Student: A proline on the target has two side chains from this nanobody's CDR3 resting against it. The target is the archaeal UPF0292 protein LFW831_02820, possibly just one domain of it.

Its sequence is: MQDNRNNARQKGTYDVEALEELISALLEASGRGAVIIVEGRRDQESLRALGIPGPVITASHKPALALAEDLARAHREIIVLTDWDEKGEEMALQIEKHLRCSGSRGDVEIRSRLKRLVKKDIKDVESLSQYVGRMRELYGT

The nanobody starts as: QVQLQESGGGLVQPGGSLRLSCAASGSVSSIDLMGWYRQPPGKQREWVATIWISGKAKYADSVKGRFAISRDNAKNTVYLQMNDLKPEDTAVYYCNAQIDDIISWGQGTQVTVSS

The two are predicted to dock like this:
């Protein structure tokens, strides 16, 4: 079939579906009581706008080791969702490393999968809710 | 540090009602959100409802229209009014609270819906 004029529409639809699956994964984990770690308050507000109901804490005012040790003692399920820029990547690596050293585990897979979908267009979690809204409007049903 | 105490659980028949309370004490000057979760027998804990300091509330689809969350800021207490209870609502109900980056959980209160 040579109708390539629909390829952009079909690619956008697949991107929205993949994005919705990841948002659903965040919602499900949060619904189990998972703690989501973000960098700042505006990131937290973005997740609230997406409907995340559970604890979302900020990491930017505390050393990664201290944060990881506190989380490992108090919580069974931890999701690391720092920004996709260089600072956020380093923060995610350090938090996950320190969680492992404390006998715990941080989920970085949702962050990694989101990065592959959105980093071309946005670099921070603060922008995620508006980005999802735009993608839904352009390509969703 | 914040301490949470749930109360109001018990045994109730299908179609009945219960009101759960969760009182926060300690350093409670600025609780960002409070929420209710439940853990049914043999299942993972699941979210029920959340209320923010603004008074905005959200609910899991399974309880919308039957449950109502509210808070009394003067008493630092959150309530869960549960109406039209079903056997599937049987669970240990937990409250939590978030203040900045501190999250506290209550010990849980049993709700059993059975004839």
């Amino acid at each position: 079939m040579q109708d390539n004029r629909n390829n952009a529409r079909q690619k956008g639809t697949y991107d929205v579906e993949a994005l919705e699956e990841l948002i659903s994964a965040l919602l499900e984990a949060s619904g189990r009581g998972a703690v989501i770690i973000v960098e700042g308050r505006r990131d937290q507000e973005s997740l609230r706008a997406l409907g995340i109901p559970g604890p979302v804490i900020t990491a930017s005012h505390k050393p990664a080791l201290a944060l990881a040790e506190d989380l490992a003692r108090a919580h069974r399920e931890i999701i690391v969702l720092t920004d996709w820029d260089e600072k956020g990547e380093e923060m995610a690596l350090q938090i996950e490393k320190h969680l492992r050293c404390s006998g715990s585990r941080g989920d970085v897979e949702i962050r990694s999968r989101l990065k592959r979908l959105v980093k071309k267009d946005i670099k921070d979690v603060e922008s995620l809710s508006q980005y999802v809204g735009r993608m839904r409007e352009l390509y969703g049903t | 540090q914040v301490q949470l105490q749930e109360s109001g659980g018990g045994l109730v028949q299908p179609g009945g009602s219960l009101r759960l309370s969760c009182a926060a004490s300690g350093s409670v000057s600025s609780i960002d959100l409070m929420g209710w979760y439940r853990q049914p027998p043999g299942k993972q804990r699941e979210w029920v409802a959340t209320i923010w300091i603004s008074g905005k509330a959200k609910y899991a689809d399974s309880v919308k229209g039957r449950f109502a969350i509210s808070r009394d800021n003067a008493k630092n207490t959150v309530y869960l009014q549960m109406n039209d209870l079903k056997p599937e609502d049987t669970a240990v109900y937990y409250c939590n609270a978030q203040i900045d980056d501190i999250i506290s959980w209550g010990q849980g209160t049993q709700v059993t819906v059975s004839s």

How do the two meet?

Tutor: Every structure and binding effect we discuss is computed, not measured. Numbering runs sequentially along each chain, with no antibody scheme, which makes that proline P55. The binder's Q98 and I103 lie against it, while binder D101 meets target I57. In CDR2, T50 hydrogen-bonds to the backbone of target P53, and W52 leans on target R48. Framework residues Y37, Q44, R45, W47 and W105 cover the target's G31 to G33. We compare each mutant with the incumbent, the best design so far.

Student: Would the L33→R mutant be expected to bind less well than the starting design?

Tutor: Yes, much weaker binding is predicted. L33, in CDR1, only grazes target R48 and G54, and with arginine there is no reliable model of the complex. A longer side chain may not fit, and its positive charge would sit near that of target R48.

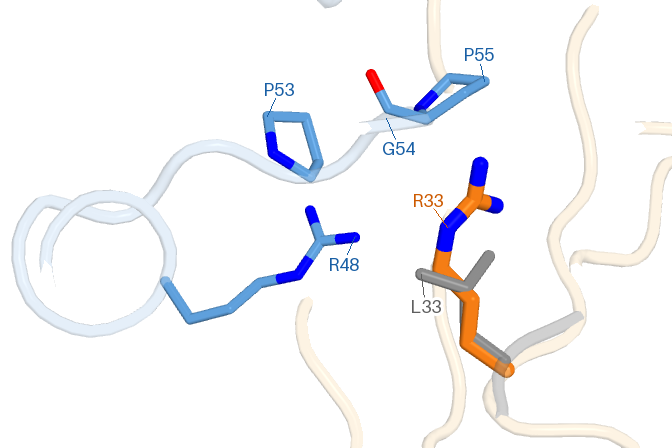
L33→R laid onto the earlier design's pose near target R48, P53, G54 and P55, with the old side chain gray, the new one orange and target residues blue. Each close-up shows one of several predicted models, with close polar atoms joined by dashes; some don't hold up in repeat predictions, and the text doesn't count them.

Student: Assess whether Q98→F damages binding.

Tutor: It does; predicted binding suffers badly. The binder's glutamine lies against target P55 and hydrogen-bonds to the backbone of target V56. Phenylalanine's ring cannot make that bond, which may be why this mutant has no convincing placement on the target.

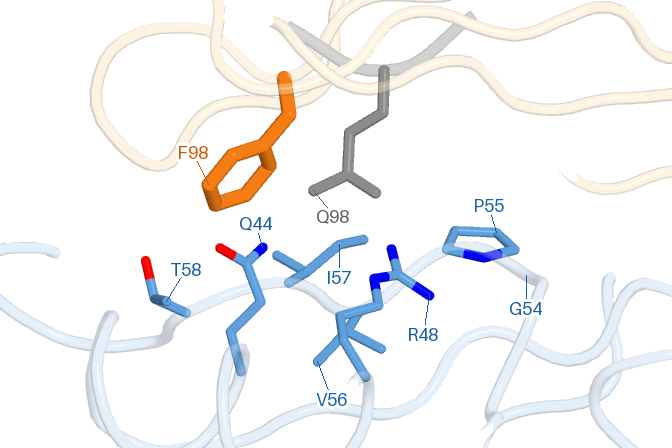
Q98→F with target Q44, R48 and G54 through T58.

Student: Would T50→N be a gain or a loss?

Tutor: Neither, as modelled. Threonine and asparagine both hydrogen-bond from this CDR2 position to the backbone of target P53, so one small polar side chain apparently stands in for the other. The incumbent keeps T50.

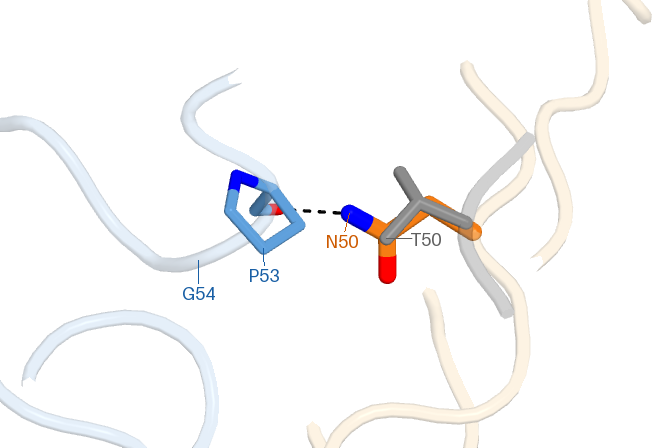
T50→N beside target P53 and G54.

Student: Is binding enhanced by N96→R?

Tutor: No, it is predicted to be greatly diminished. N96, in CDR3, just brushes target P55, and the arginine mutant cannot be placed with confidence. A light contact need not mean spare room, and a long, charged side chain may crowd the proline.

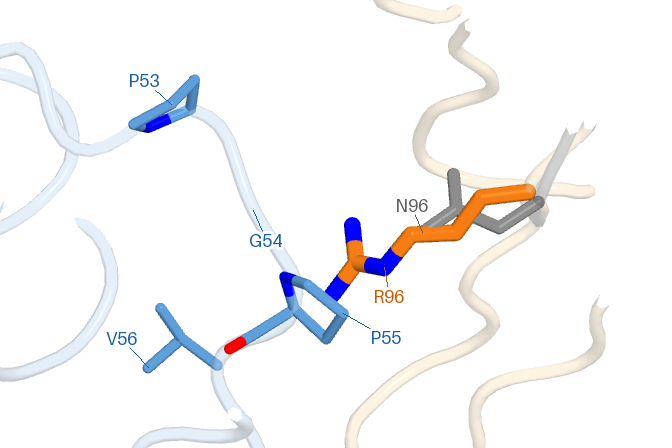
N96→R laid onto the earlier design's pose, with target P53, G54, P55 and V56.

Student: Does Q98→T make the binder stickier?

Tutor: No, far less sticky in the prediction, with no dependable bound structure. Threonine is polar, but shorter than glutamine and branched near the main chain. It probably cannot lie along target P55 and still reach the backbone of target V56.

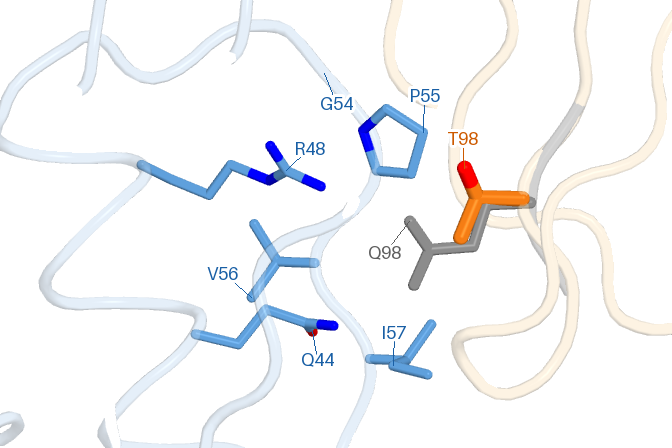
Q98→T laid onto the earlier design's pose, with target Q44, R48 and G54 through I57.

Student: Which direction does affinity move with D101→I?

Tutor: Upward, by the computation. In CDR3, aspartate rests on target I57 alone, whereas isoleucine also reaches target K62 and L67. Two aliphatic residues and a lysine's hydrocarbon stem plausibly suit a nonpolar partner. Elsewhere, binder K58 gains a hydrogen bond to the backbone of target R48, which may contribute. This mutant becomes the incumbent.

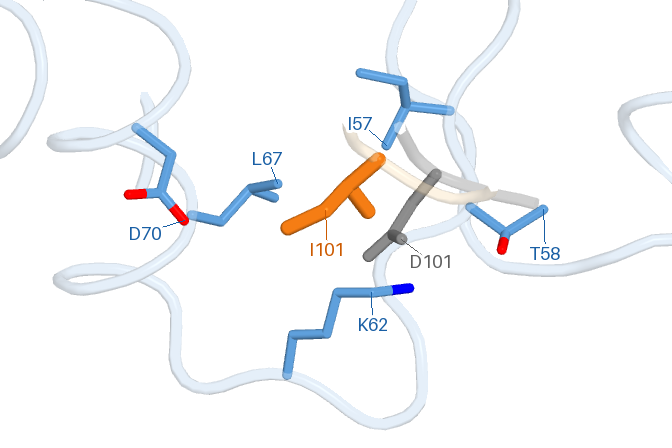
D101→I among target I57, T58, K62, L67 and D70.

Student: Would the D100→S mutant be expected to bind less well than this new incumbent?

Tutor: Yes, far weaker binding is expected. In the incumbent, D100 of CDR3 forms a salt bridge with target K62. Serine is shorter and uncharged, and no trustworthy complex emerges with it, suggesting that the charge pair helps hold the loop on the target.

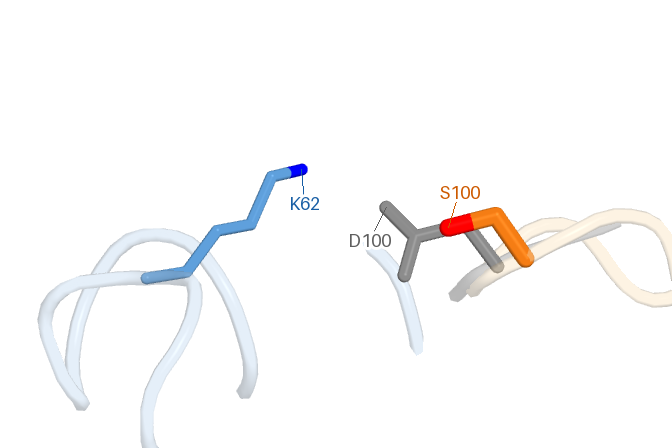
D100→S beside target K62.

Student: Assess whether L33→W damages binding.

Tutor: It does; modelled binding suffers severely. Leucine skims target R48 and G54, while tryptophan leaves the binder's position uncertain. Arginine and tryptophan differ in charge but are both large, so crowding is the simplest shared explanation.

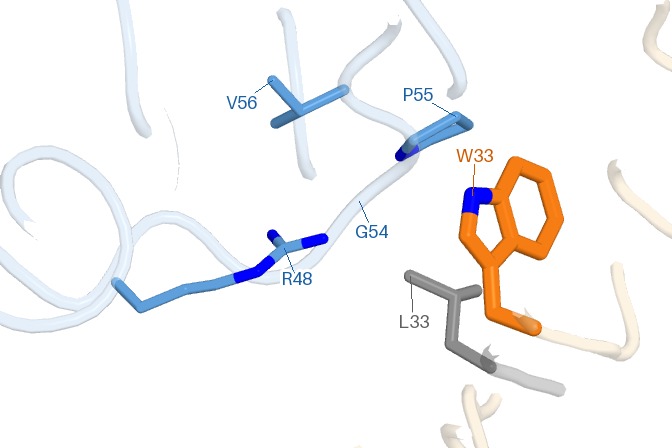
L33→W with target R48, G54, P55 and V56.

Student: Would T50→A be a gain or a loss?

Tutor: A large predicted loss. Alanine has no hydroxyl to offer the backbone of target P53, and the mutant finds no clear binding arrangement. Since asparagine is tolerated, the position seems to need a polar group, more volume than alanine supplies, or both.

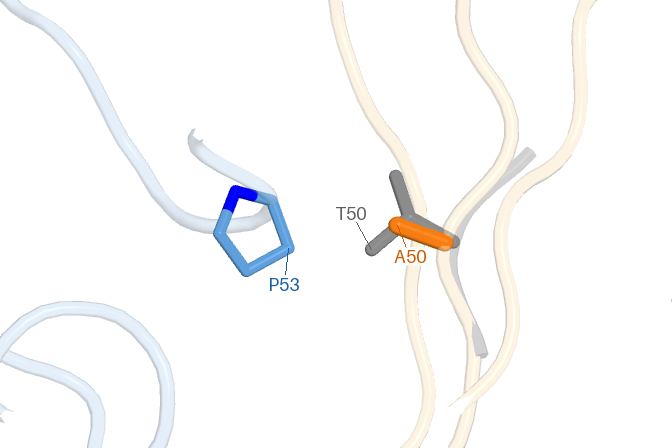
T50→A beside target P53.

Student: Is binding enhanced by I103→D?

Tutor: No, it is expected to be sharply diminished. The incumbent's I103, in CDR3, nestles against target V35, P55, I57 and H75, a largely nonpolar patch. Aspartate gives no credible complex, probably because burying its charge there costs water contacts and returns little packing.

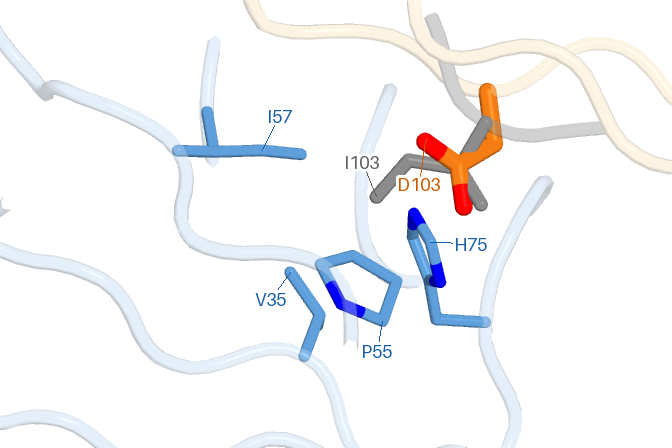
I103→D among target V35, P55, I57 and H75.

Student: Does I101→M make the binder stickier?

Tutor: No, much less sticky, as computed. Isoleucine fits against target I57, K62 and L67, but the methionine mutant cannot be docked reliably. Nonpolar character alone seems insufficient, especially as the original aspartate supports a complex. The spot may favor a compact, branched side chain over a long, flexible one.

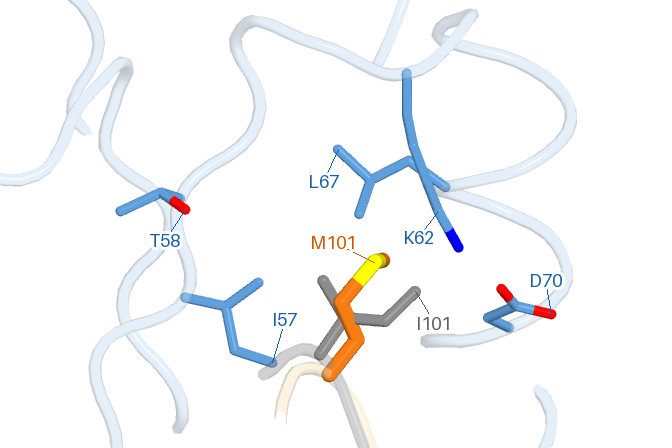
I101→M among target I57, T58, K62, L67 and D70.

Student: Which direction does affinity move with L33→N?

Tutor: Nowhere much; predicted affinity stays put. Leucine's faint touch on target R48 and G54 gives way to no lasting contact, which fits a position where avoiding bulk matters more than touching the target. The hydrogen bond from binder T50 to target P53 also disappears, so that bond alone may not explain the cost of T50→A. The incumbent keeps L33.

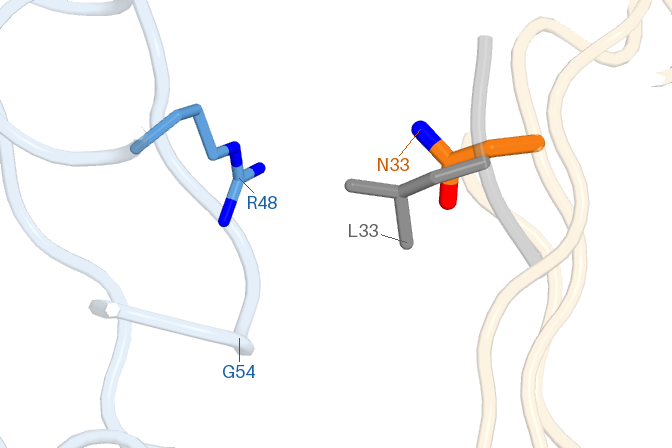
L33→N near target R48 and G54.

Student: Would the M34→V mutant be expected to bind less well than the incumbent?

Tutor: No; better binding is predicted. Neither methionine nor valine at this CDR1 position keeps in touch with the target, so the contacts do not explain the gain. This side chain usually points into a nanobody's core and could influence how the loop sits, but that is conjecture. V34 joins I101 in the incumbent.

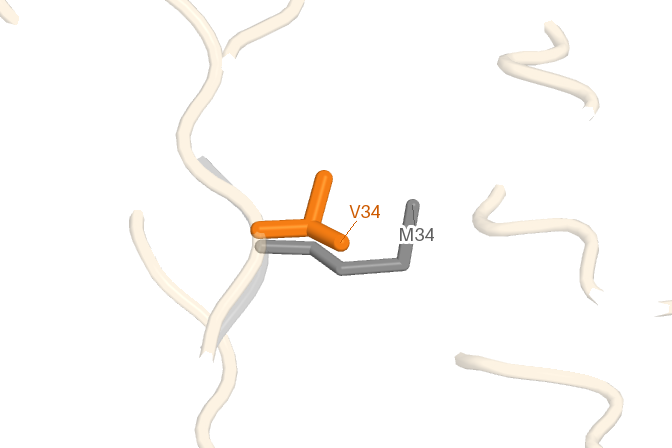
M34→V, with no target residue close enough to be drawn.

Student: Assess whether W52→F damages binding.

Tutor: It doesn't; computed binding improves. Both CDR2 rings lie against target R48, and an aromatic face is a good partner for arginine's flat, charged end. The smaller ring may fit more comfortably, though the unchanged contact leaves the reason open. F52 is carried forward with V34 and I101.

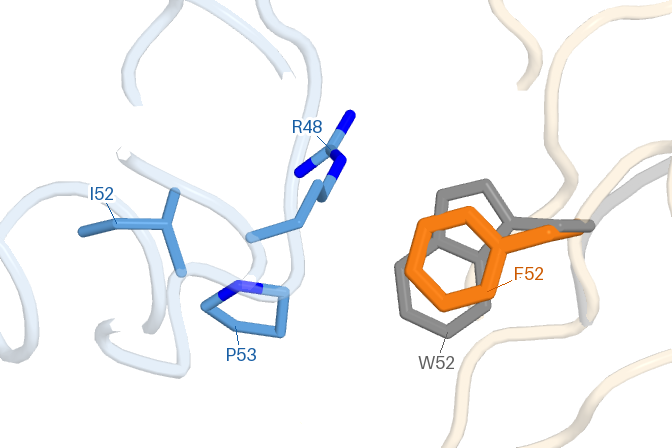
W52→F with target R48, I52 and P53.

Student: Would A57→T be a gain or a loss?

Tutor: Neither, in the prediction. This CDR2 position has no persistent contact with the target before or after, so the added hydroxyl and methyl presumably find nothing there to engage. The incumbent retains A57.

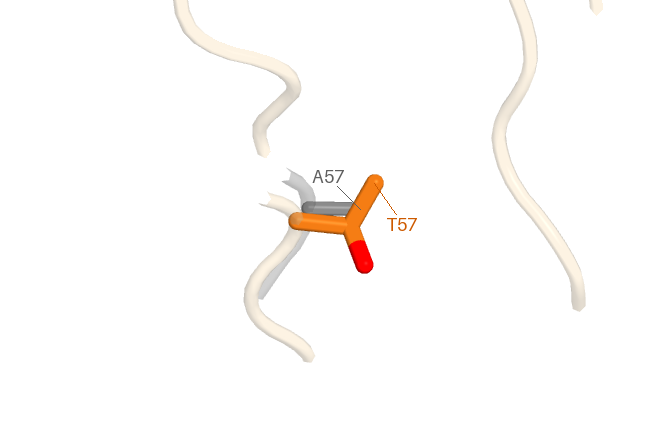
A57→T, with no target residue near enough to appear.

Student: Is binding enhanced by S54→N?

Tutor: No, it is modelled as essentially unaltered. Neither serine nor asparagine at this CDR2 position holds a contact with the target, and exchanging small polar groups there seems to matter little. The binder keeps S54.

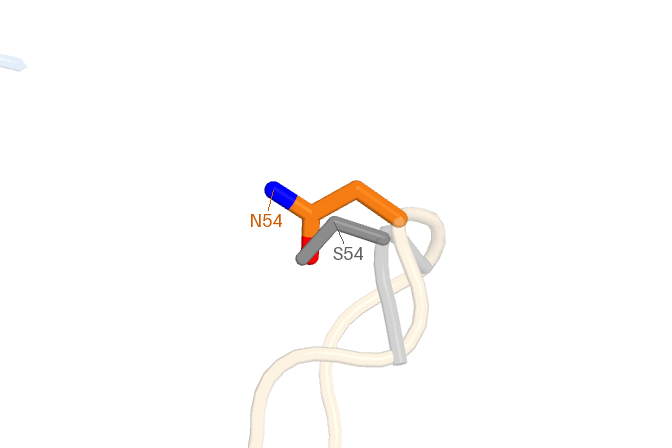
S54→N, with no target residue within drawing range.

Student: Does Q98→Y make the binder stickier?

Tutor: No, it is predicted to be far less sticky. Glutamine's contact with target P55 and its bond to the backbone of target V56 give way to an unresolved complex. Tyrosine can hydrogen-bond, but from the end of a bulky, rigid ring. Taken with phenylalanine and threonine, this suggests that glutamine's reach, slimness and amide matter together. Q98 stays.

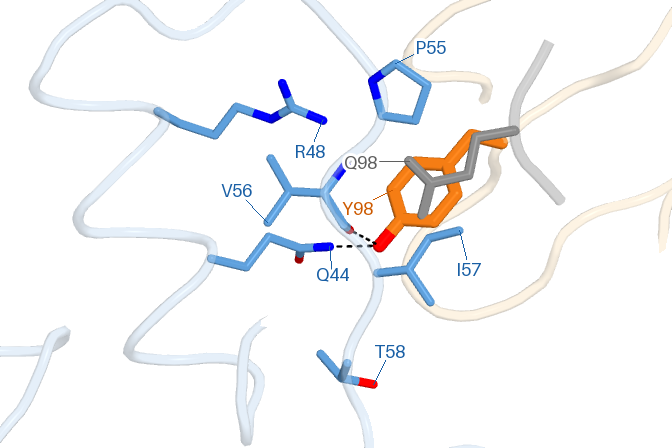
Q98→Y with target Q44, R48 and P55 through T58.

Student: Which design comes out best overall?

Tutor: The one carrying M34→V, W52→F and D101→I. It is predicted to bind far better than the start, and its interface is modelled with confidence.

Its sequence is: QVQLQESGGGLVQPGGSLRLSCAASGSVSSIDLVGWYRQPPGKQREWVATIFISGKAKYADSVKGRFAISRDNAKNTVYLQMNDLKPEDTAVYYCNAQIDIIISWGQGTQVTVSS

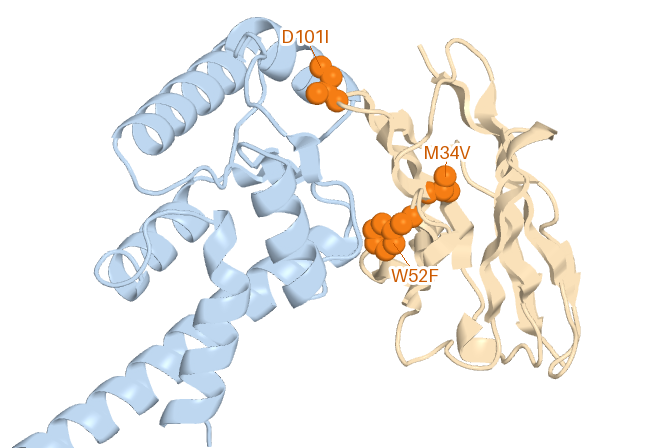
The whole final complex, with the target pale blue, the binder pale orange and the changed side chains V34, F52 and I101 as orange spheres.

Student: What does this target want from a binder?

Tutor: The predictions favor a CDR3 that combines fitted nonpolar side chains with well-placed polar ones. That means isoleucine at binder position 101 against target I57, K62 and L67, and another at 103 against target V35, P55 and I57. Beside them, glutamine at 98 reaches the backbone of target V56, and aspartate at 100 pairs with target K62.

In CDR2, they favor phenylalanine over tryptophan at 52, against target R48, and threonine or asparagine at 50, by target P53. In CDR1, valine is preferred to methionine at 34, despite making no steady contact. Binder K58 bonds to the backbone of target R48, and the framework still covers target G31 to G33, though no edit tests those binder residues.

The predictions argue against large side chains at binder position 33, arginine at 96, and rings or threonine at 98. They also disfavor trimming 50 to alanine, exchanging the charge at 100 for serine, putting flexible methionine at 101, or pressing an acid into the nonpolar patch beneath 103.